The site on XisI, a protein from Nostocales, posed a problem of mixed chemistry: aromatic and aliphatic side chains lay among acids and bases, across helices, strands and loops. A binder had to cover the greasy parts without stranding the charges between them. The starting design was a two-helix minibinder of 73 residues.

Target sequence: MDKLEQYRNIIKKILTEYYEMSNTQISKKYEFEVSERLAIDENRDQYIWFRFGWDDKKQIQHIIIYLTIKNGKVWVEEDATDLCIVDDLLSAGIPQNDIVLGFHHPSKRVFTEFATA

Starting binder: SEKREVKYEMDYIIFLIDFNVKKAARILKEIEESSDKAKKAELVKRARRVIDRIERLMEELESAYELLKKLSQ

Predicted starting complex, target first:
């Protein structure tokens, strides 16, 4: 299995676990008509875990995690989990040098131990 | 309204707390099932980070609740 196919499988497994952990009957008893959803497009390497629905007359569209694969690396484009996703990517075997913190402005990435691009 | 926005923020914080509680439970189960000392030590560190996240989220929830109280007066 090539490196990128391994990364795709890791990303799918982690995000599916997050989705299943959070999409319970208890969470549907809140006063808001929102649900957590998982969108996976392996052909374009777009992986999104998000909230969608309505707060009265206002539509809710809130990305929880947005991951992509670009140039052989995993980009963390959005992360509301305070690096829980990064911990899990590392633990699953994705090297630090193959992770880009895309939610940082490019000029700030050089101050981290992760890849800059 | 501003009150509705604060209520949604509180709902989202509660969602994140619930996620982290469930994550902590899974890490604890992995610790109990592991016989590898080095893996257990790493899992304990990850569990500590999850607990720290929950503590921060609880502080955020308390702040949002205080704001909601002020907006409701």
């Amino acid at each position: 299995m090539d490196k990128l196919e391994q990364y795709r499988n890791i990303i799918k497994k982690i995000l599916t676990e997050y989705y299943e952990m959070s999409n319970t009957q208890i969470s549907k008893k809140y006063e808001f008509e929102v649900s957590e959803r998982l969108a996976i497009d392996e052909n374009r390497d777009q992986y999104i875990w998000f909230r969608f629905g309505w707060d009265d007359k206002k539509q809710i569209q809130h990305i929880i995690i947005y991951l992509t694969i670009k140039n052989g690396k995993v980009w963390v484009e959005e992360d509301a989990t305070d690096l829980c996703i990064v911990d899990d990517l590392l633990s699953a075997g994705i090297p630090q040098n193959d992770i880009v913190l895309g939610f940082h402005h490019p000029s700030k990435r050089v101050f981290t131990e992760f890849a800059t691009a | 309204s501003e009150k509705r926005e604060v209520k949604y923020e509180m709902d989202y914080i509660i969602f994140l707390i619930d996620f982290n509680v469930k994550k902590a439970a899974r890490i604890l189960k992995e610790i109990e099932e592991s016989s590898d000392k080095a893996k257990k030590a790493e899992l304990v560190k990850r569990a500590r980070r999850v607990i720290d996240r929950i503590e921060r989220l609880m502080e955020e929830l308390e702040s949002a609740y205080e704001l909601l109280k002020k907006l409701s007066q």

Every structure and outcome here came from a computer prediction of the interface, and none from an experiment. Each trial was compared with the baseline, the best design up to that point, and its swaps were dropped unless it replaced that baseline. All swaps were in the binder.

Trial 1 was Y12→M + L16→R, both in the first helix. Y12 had rested against target R51, and L16 had only grazed target A80. The design scored level with the baseline. M12 reached target R51 and H62, while R16 hydrogen-bonded to the backbone of target A80 and formed a salt bridge with D82. These extra contacts brought no net benefit, perhaps because exposed polar groups were already well served by water.

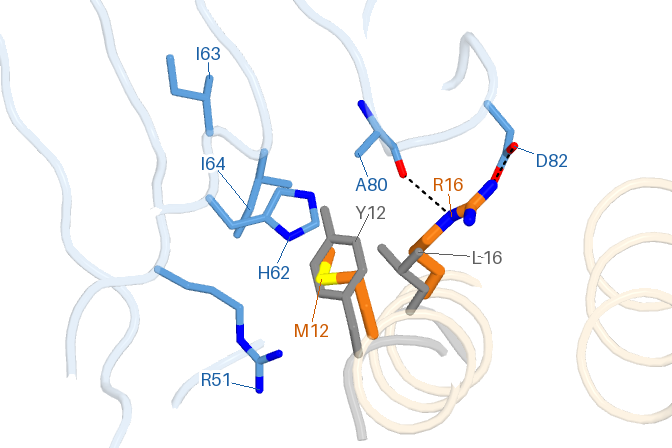
Y12→M + L16→R near target R51, H62, A80 and D82, with old side chains gray, new ones orange and target residues blue. In every panel, a dashed line is a polar contact in that particular model; only those that persist from model to model count as bonds in the text.

Trial 2 combined R4→K + D11→F + I14→Y. R4 had formed salt bridges with target E31 and D55. D11 had paired with target R51 beside Y30 and F32, and I14 had leaned on target Y30. This variant ranked worse. K4 paired with target D56 instead, F11 lay against target Y30 and E31, and Y14 turned to target I26. Losing the original charge pairs was a plausible cause, though no single swap could be blamed.

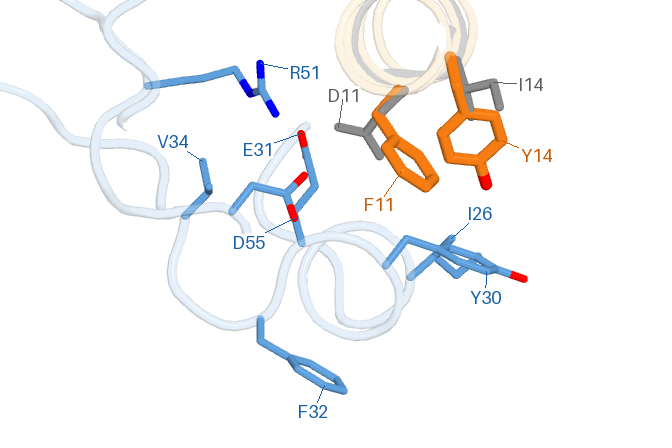
D11→F + I14→Y among target I26, Y30, E31, F32 and R51.

Trial 3 altered the second helix with E42→D + V50→I + R53→N. Only R53 had engaged the target, through a salt bridge to D87, a hydrogen bond to the D82 backbone and contact with D82 and C84. The ranking hardly moved. N53 touched target D82 and bonded to the T81 backbone, while binder R46 and R49 settled against target D87. With those arginines nearby, the salt bridge from position 53 appeared dispensable.

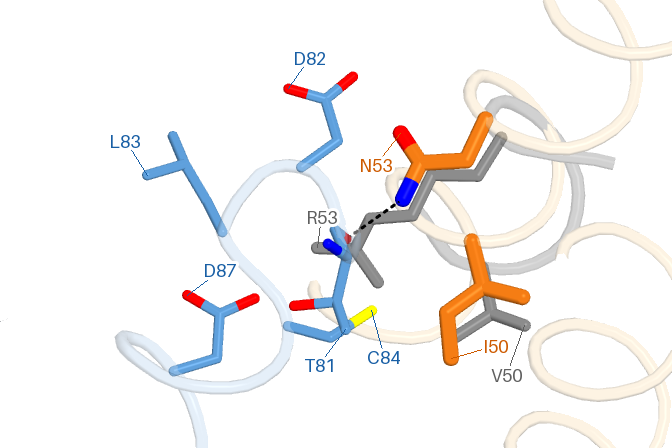
R53→N + V50→I beside target T81, D82, C84 and D87.

Trial 4 tested D11→F + F19→W + R46→L. D11 had held target R51, F19 had nestled among target Y18, M21, W49, T81 and C84, and R46 had paired with target D88. The result was predicted to bind far worse. The binder moved on the target, and W19 left W49, T81 and C84 to lie by E17, Y18 and M21, hydrogen-bonding to Y18 and D88. F11 touched only target Y30, and L46 only target D87. Tryptophan was probably too large for the phenylalanine's pocket, but two salt bridges vanished as well.

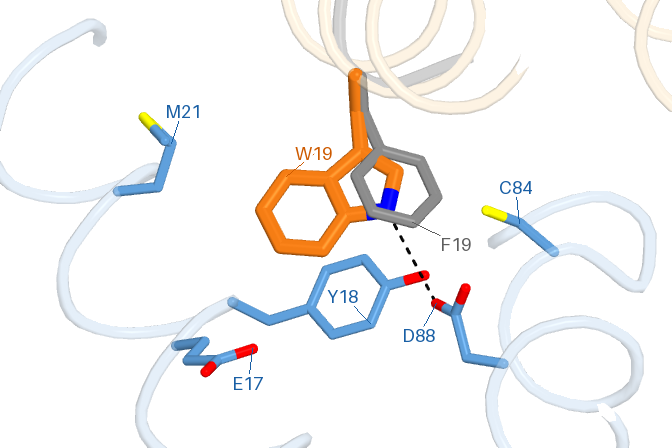
F19→W near target E17, Y18, M21, C84 and D88, with the old binder overlaid on the new pose.

In trial 5, D11→W + Y12→L replaced the two neighbors that had contacted target R51, one through its charge and one through its ring. The design scored far below the baseline. W11 spread over target S27, Y30, F32, V34 and R51, while L12 touched only target H62. Binder F15 and F19 also lost contact with target I64 and T81, respectively. Broad coverage by an indole seemed a poor substitute for an acid beside the arginine, although the leucine may have shared the blame.

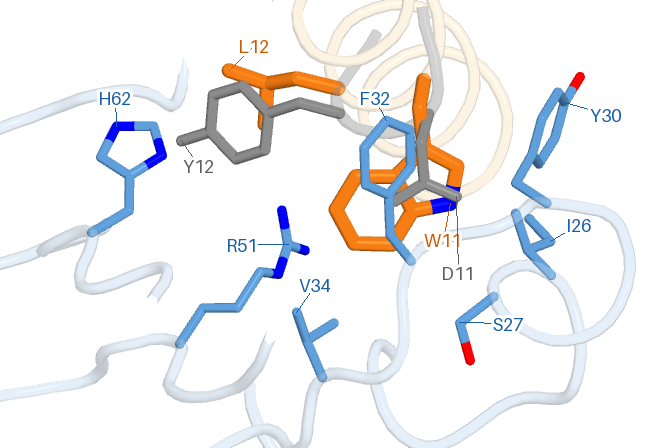
D11→W + Y12→L near target Y30, F32, V34, R51 and H62.

Trial 6 introduced Y12→W + R46→F. Y12 had touched just target R51, and R46 had formed a salt bridge with target D88. The pair ranked better, and both swaps entered the baseline. W12 spanned target R51, H62, I64 and A80, while F46 lay across target C84, D87 and D88. The larger indole likely filled space between the target's strands and loop, and the phenyl ring may have buried enough surface to repay the lost salt bridge. Their separate contributions remained unknown.

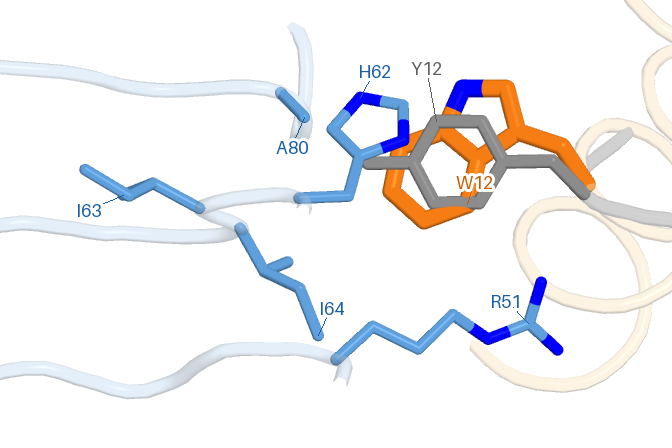
Y12→W beside target R51, H62, I63, I64 and A80.

Trial 7, M58→Q + K69→V, changed two second-helix residues that had made no lasting contact with the target. The variant scored on a par with the baseline. Neither replacement reached the target, which probably explained the indifference.

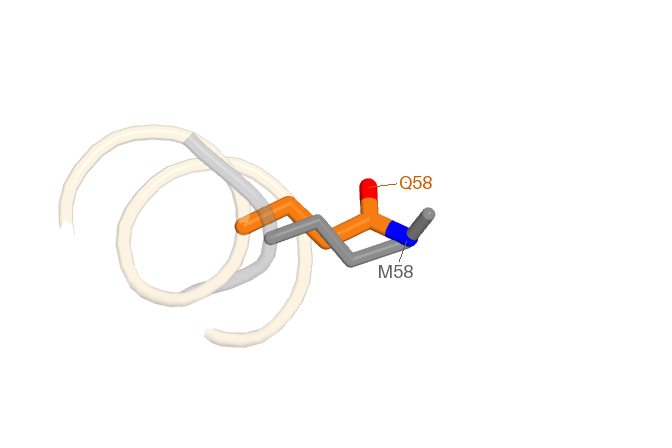
M58→Q, with no target residue near enough to be drawn.

Trial 8 was F19→W + K22→R + F46→L. F19 had occupied the pocket by target W49, K22 had hydrogen-bonded to target T24 and the M21 backbone, and F46 had covered target C84, D87 and D88. This design was expected to be a weaker binder. W19 again moved toward target E17 and Y18 as the binder repositioned, and binder Y8 lost its hold on target F32, I60 and H62. R22 merely brushed target M21 and Q25, and L46 kept only target D87. The repeated displacement suggested crowding by W19, but L46 had accompanied it both times.

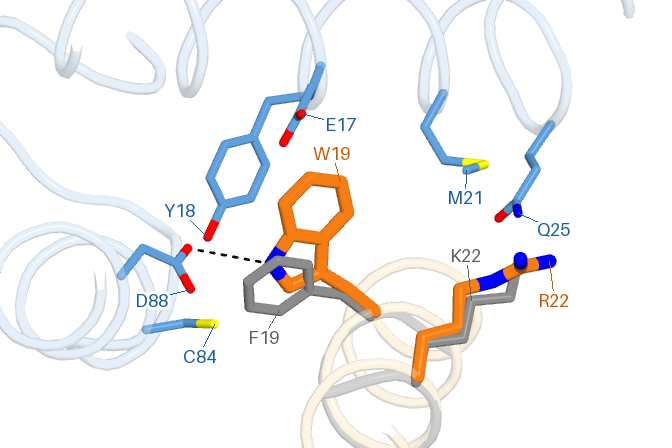
F19→W + K22→R near target E17, Y18, M21 and Q25, with the old binder overlaid on the new pose.

Trial 9 made the swaps N20→S + R26→K. N20 had stayed clear of the target, while R26 had lain along target E17 and paired with its charge. The variant scored below the baseline. S20 stayed clear too, and K26 kept the salt bridge but not the close packing. Farther along the helix, binder R4 lost target D55 and binder Y8 lost target H62. The local changes did not readily explain the drop.

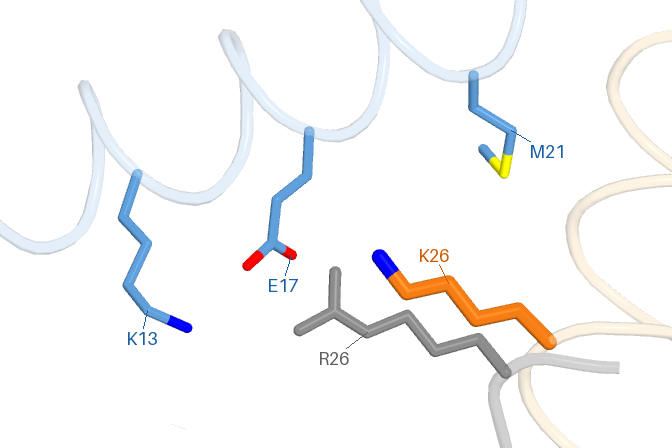
R26→K near target K13, E17 and M21.

Trial 10 replaced two aromatics through Y8→I + F15→T. Y8 had rested on target F32 and I60 and hydrogen-bonded to R51 and H62, while F15 had sat amid target S22, E36, W49, R51 and I64. Binding was predicted to be worse. I8 touched target F32, K58 and I60 but could offer no side-chain hydrogen bonds, and T15 retained only target R51. Threonine probably left a hollow in the middle of the interface.

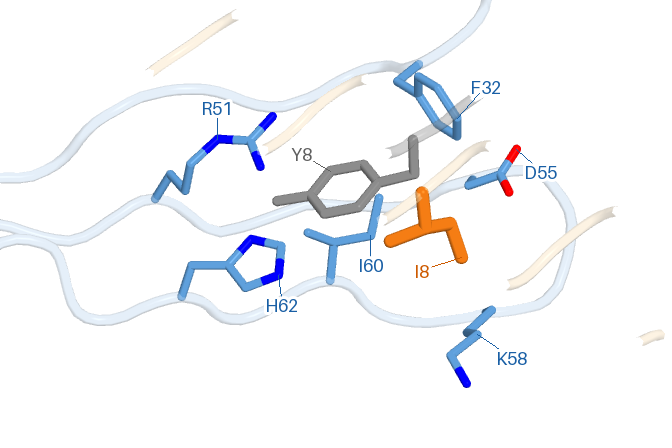
Y8→I near target F32, R51, K58, I60 and H62.

Trial 11 combined K23→E + K39→M. K23 had touched target C84 and formed a salt bridge with D88, whereas K39 had no stable partner on the target. The design ranked much worse. E23 still touched target C84 but now put a negative charge beside D88, and M39 remained away from the interface. Turning attraction into repulsion was the likeliest cause.

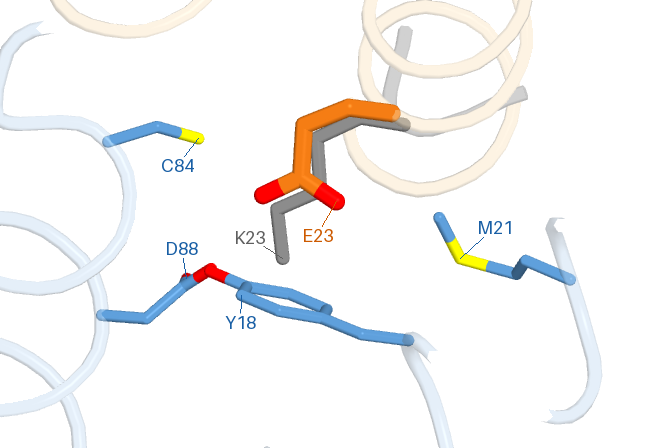
K23→E beside target Y18, M21, C84 and D88.

Trial 12 brought together Y8→R + I14→S + R53→F. Y8 had contacted target F32, I60, R51 and H62, I14 had leaned on target Y30, and R53 had bridged to target D87 while touching D82 and C84. The design scored above the baseline, and all three swaps were carried forward. R8 stretched along target F32, K58 and I60 and paired with D55, despite the nearby positive charge of K58. S14 hydrogen-bonded to target Y30, and F53 lay on target T81 and D82. Arginine plausibly suited this spot by combining a long greasy stem with a charged tip, though any of the three could have driven the gain. Binder R26 lost target E17 here, so that contact seemed inessential.

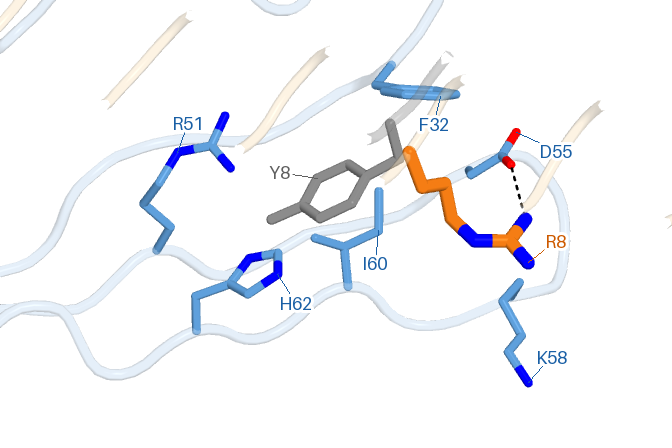
Y8→R among target F32, D55, K58, I60 and H62.

Trial 13 tested D11→E + R56→E. D11 had paired with target R51, hydrogen-bonded to S27 and touched Y30 and F32, while R56 had paired with target D82. The predicted binding was essentially unchanged. E11 kept the salt bridge to target R51 and reached I26 as well, while E56 sat near the negative charge of target D82. Position 11 apparently accepted either acid, and the repulsion at 56 may have been softened by solvent.

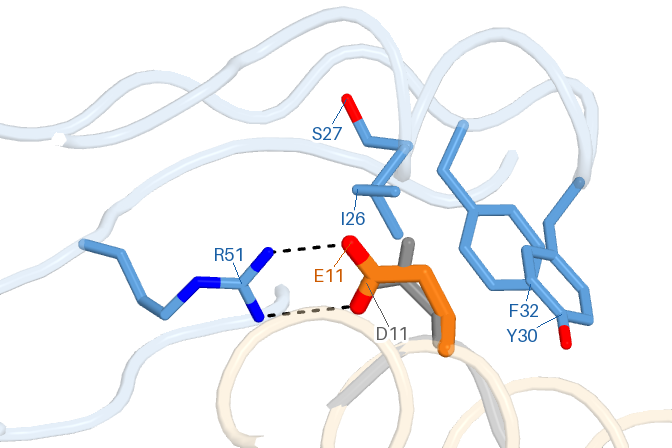
D11→E near target I26, S27, Y30, F32 and R51.

Trial 14 was R4→I + D11→Q + F53→Q. R4 had held target E31 and D55, D11 had held target R51, and F53 had covered target T81 and D82. This variant was expected to be a much weaker binder. I4 lost touch with the target, Q11 only skimmed target D55, and Q53 kept just target D82. Binder R8 also came away from target F32 and I60. Removing both charges likely unmoored this end of the first helix, and the contrast with E11 hinted that charge mattered more than length at position 11.

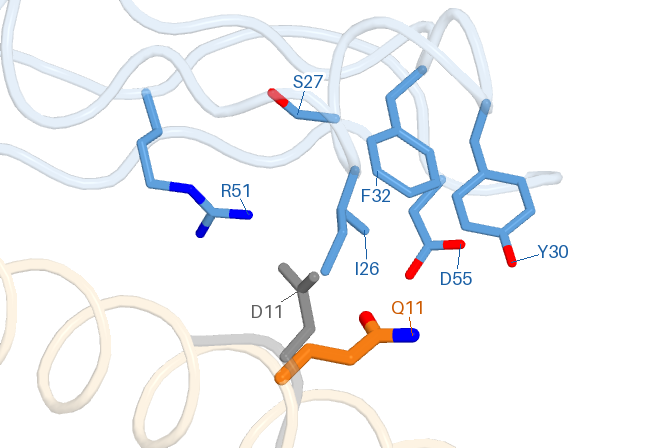
D11→Q near target S27, Y30, F32, R51 and D55.

In trial 15, R8→Y + W12→L restored the original tyrosine and shrank the tryptophan. R8 had paired with target D55 amid F32, K58 and I60, and W12 had spanned target R51, H62, I64 and A80. The design ranked worse. Y8 touched only target F32 and I60, and L12 only target H62. The lost salt bridge and the reduced coverage probably both counted.

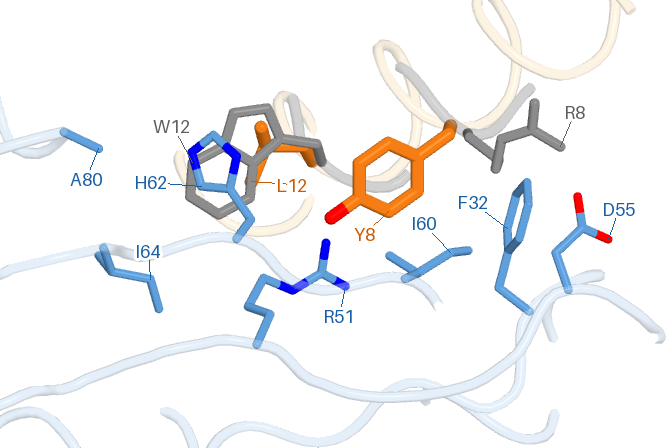
R8→Y + W12→L near target F32, R51, D55, H62, I64 and A80.

Trial 16 exchanged three arginines through R4→Y + R8→K + R56→M. R4 had paired with target E31 and D55, R8 with target D55, and R56 with target D82. The variant scored far below the baseline. Y4 touched target K57, K8 kept only target I60, and M56 no longer reached the target. Since the charge reversal at 56 had been tolerated in trial 13, the damage more likely came from positions 4 and 8, where even lysine failed to keep the bridge to target D55.

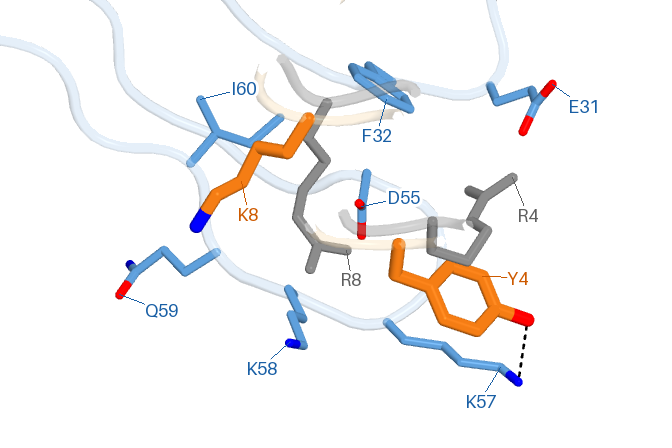
R8→K + R4→Y near target E31, F32, D55, K57 and I60.

The best design overall came from trial 12 and carried Y8→R + Y12→W + I14→S + R46→F + R53→F. It ranked better than the starting binder, and its interface was predicted with confidence.

Final binder: SEKREVKREMDWISFLIDFNVKKAARILKEIEESSDKAKKAELVKFARRVIDFIERLMEELESAYELLKKLSQ

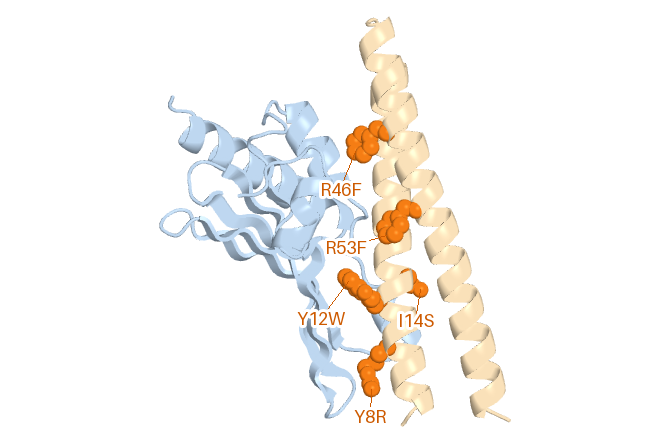
The whole final complex, with the target pale blue, the binder pale orange and the side chains that differ from the start as orange spheres.

The predictions favored a row of well-fitted aromatics on the first helix, though swaps always came in groups and each preference was an inference. Binder W12 covered target R51, H62, I64 and A80, F15 sat by target W49 and I64, and F19 fitted among target Y18, M21, W49 and T81. Matched charges lay around them: arginines at binder 4 and 8 for target E31 and D55, an acid at 11 for target R51, and lysine at 23 for target D88. The best design also had serine at 14 bonding to target Y30 and phenylalanines at 46 and 53 over the target's T81–D88 stretch, where some salt bridges could be given up.

The predictions disfavored designs with an uncharged residue at binder 11, an acid at 23, leucine at 12 or 46, threonine at 15, tryptophan at 19, or a replacement for arginine at 4. Adding contacts was not enough when a swap left a central target charge without its partner.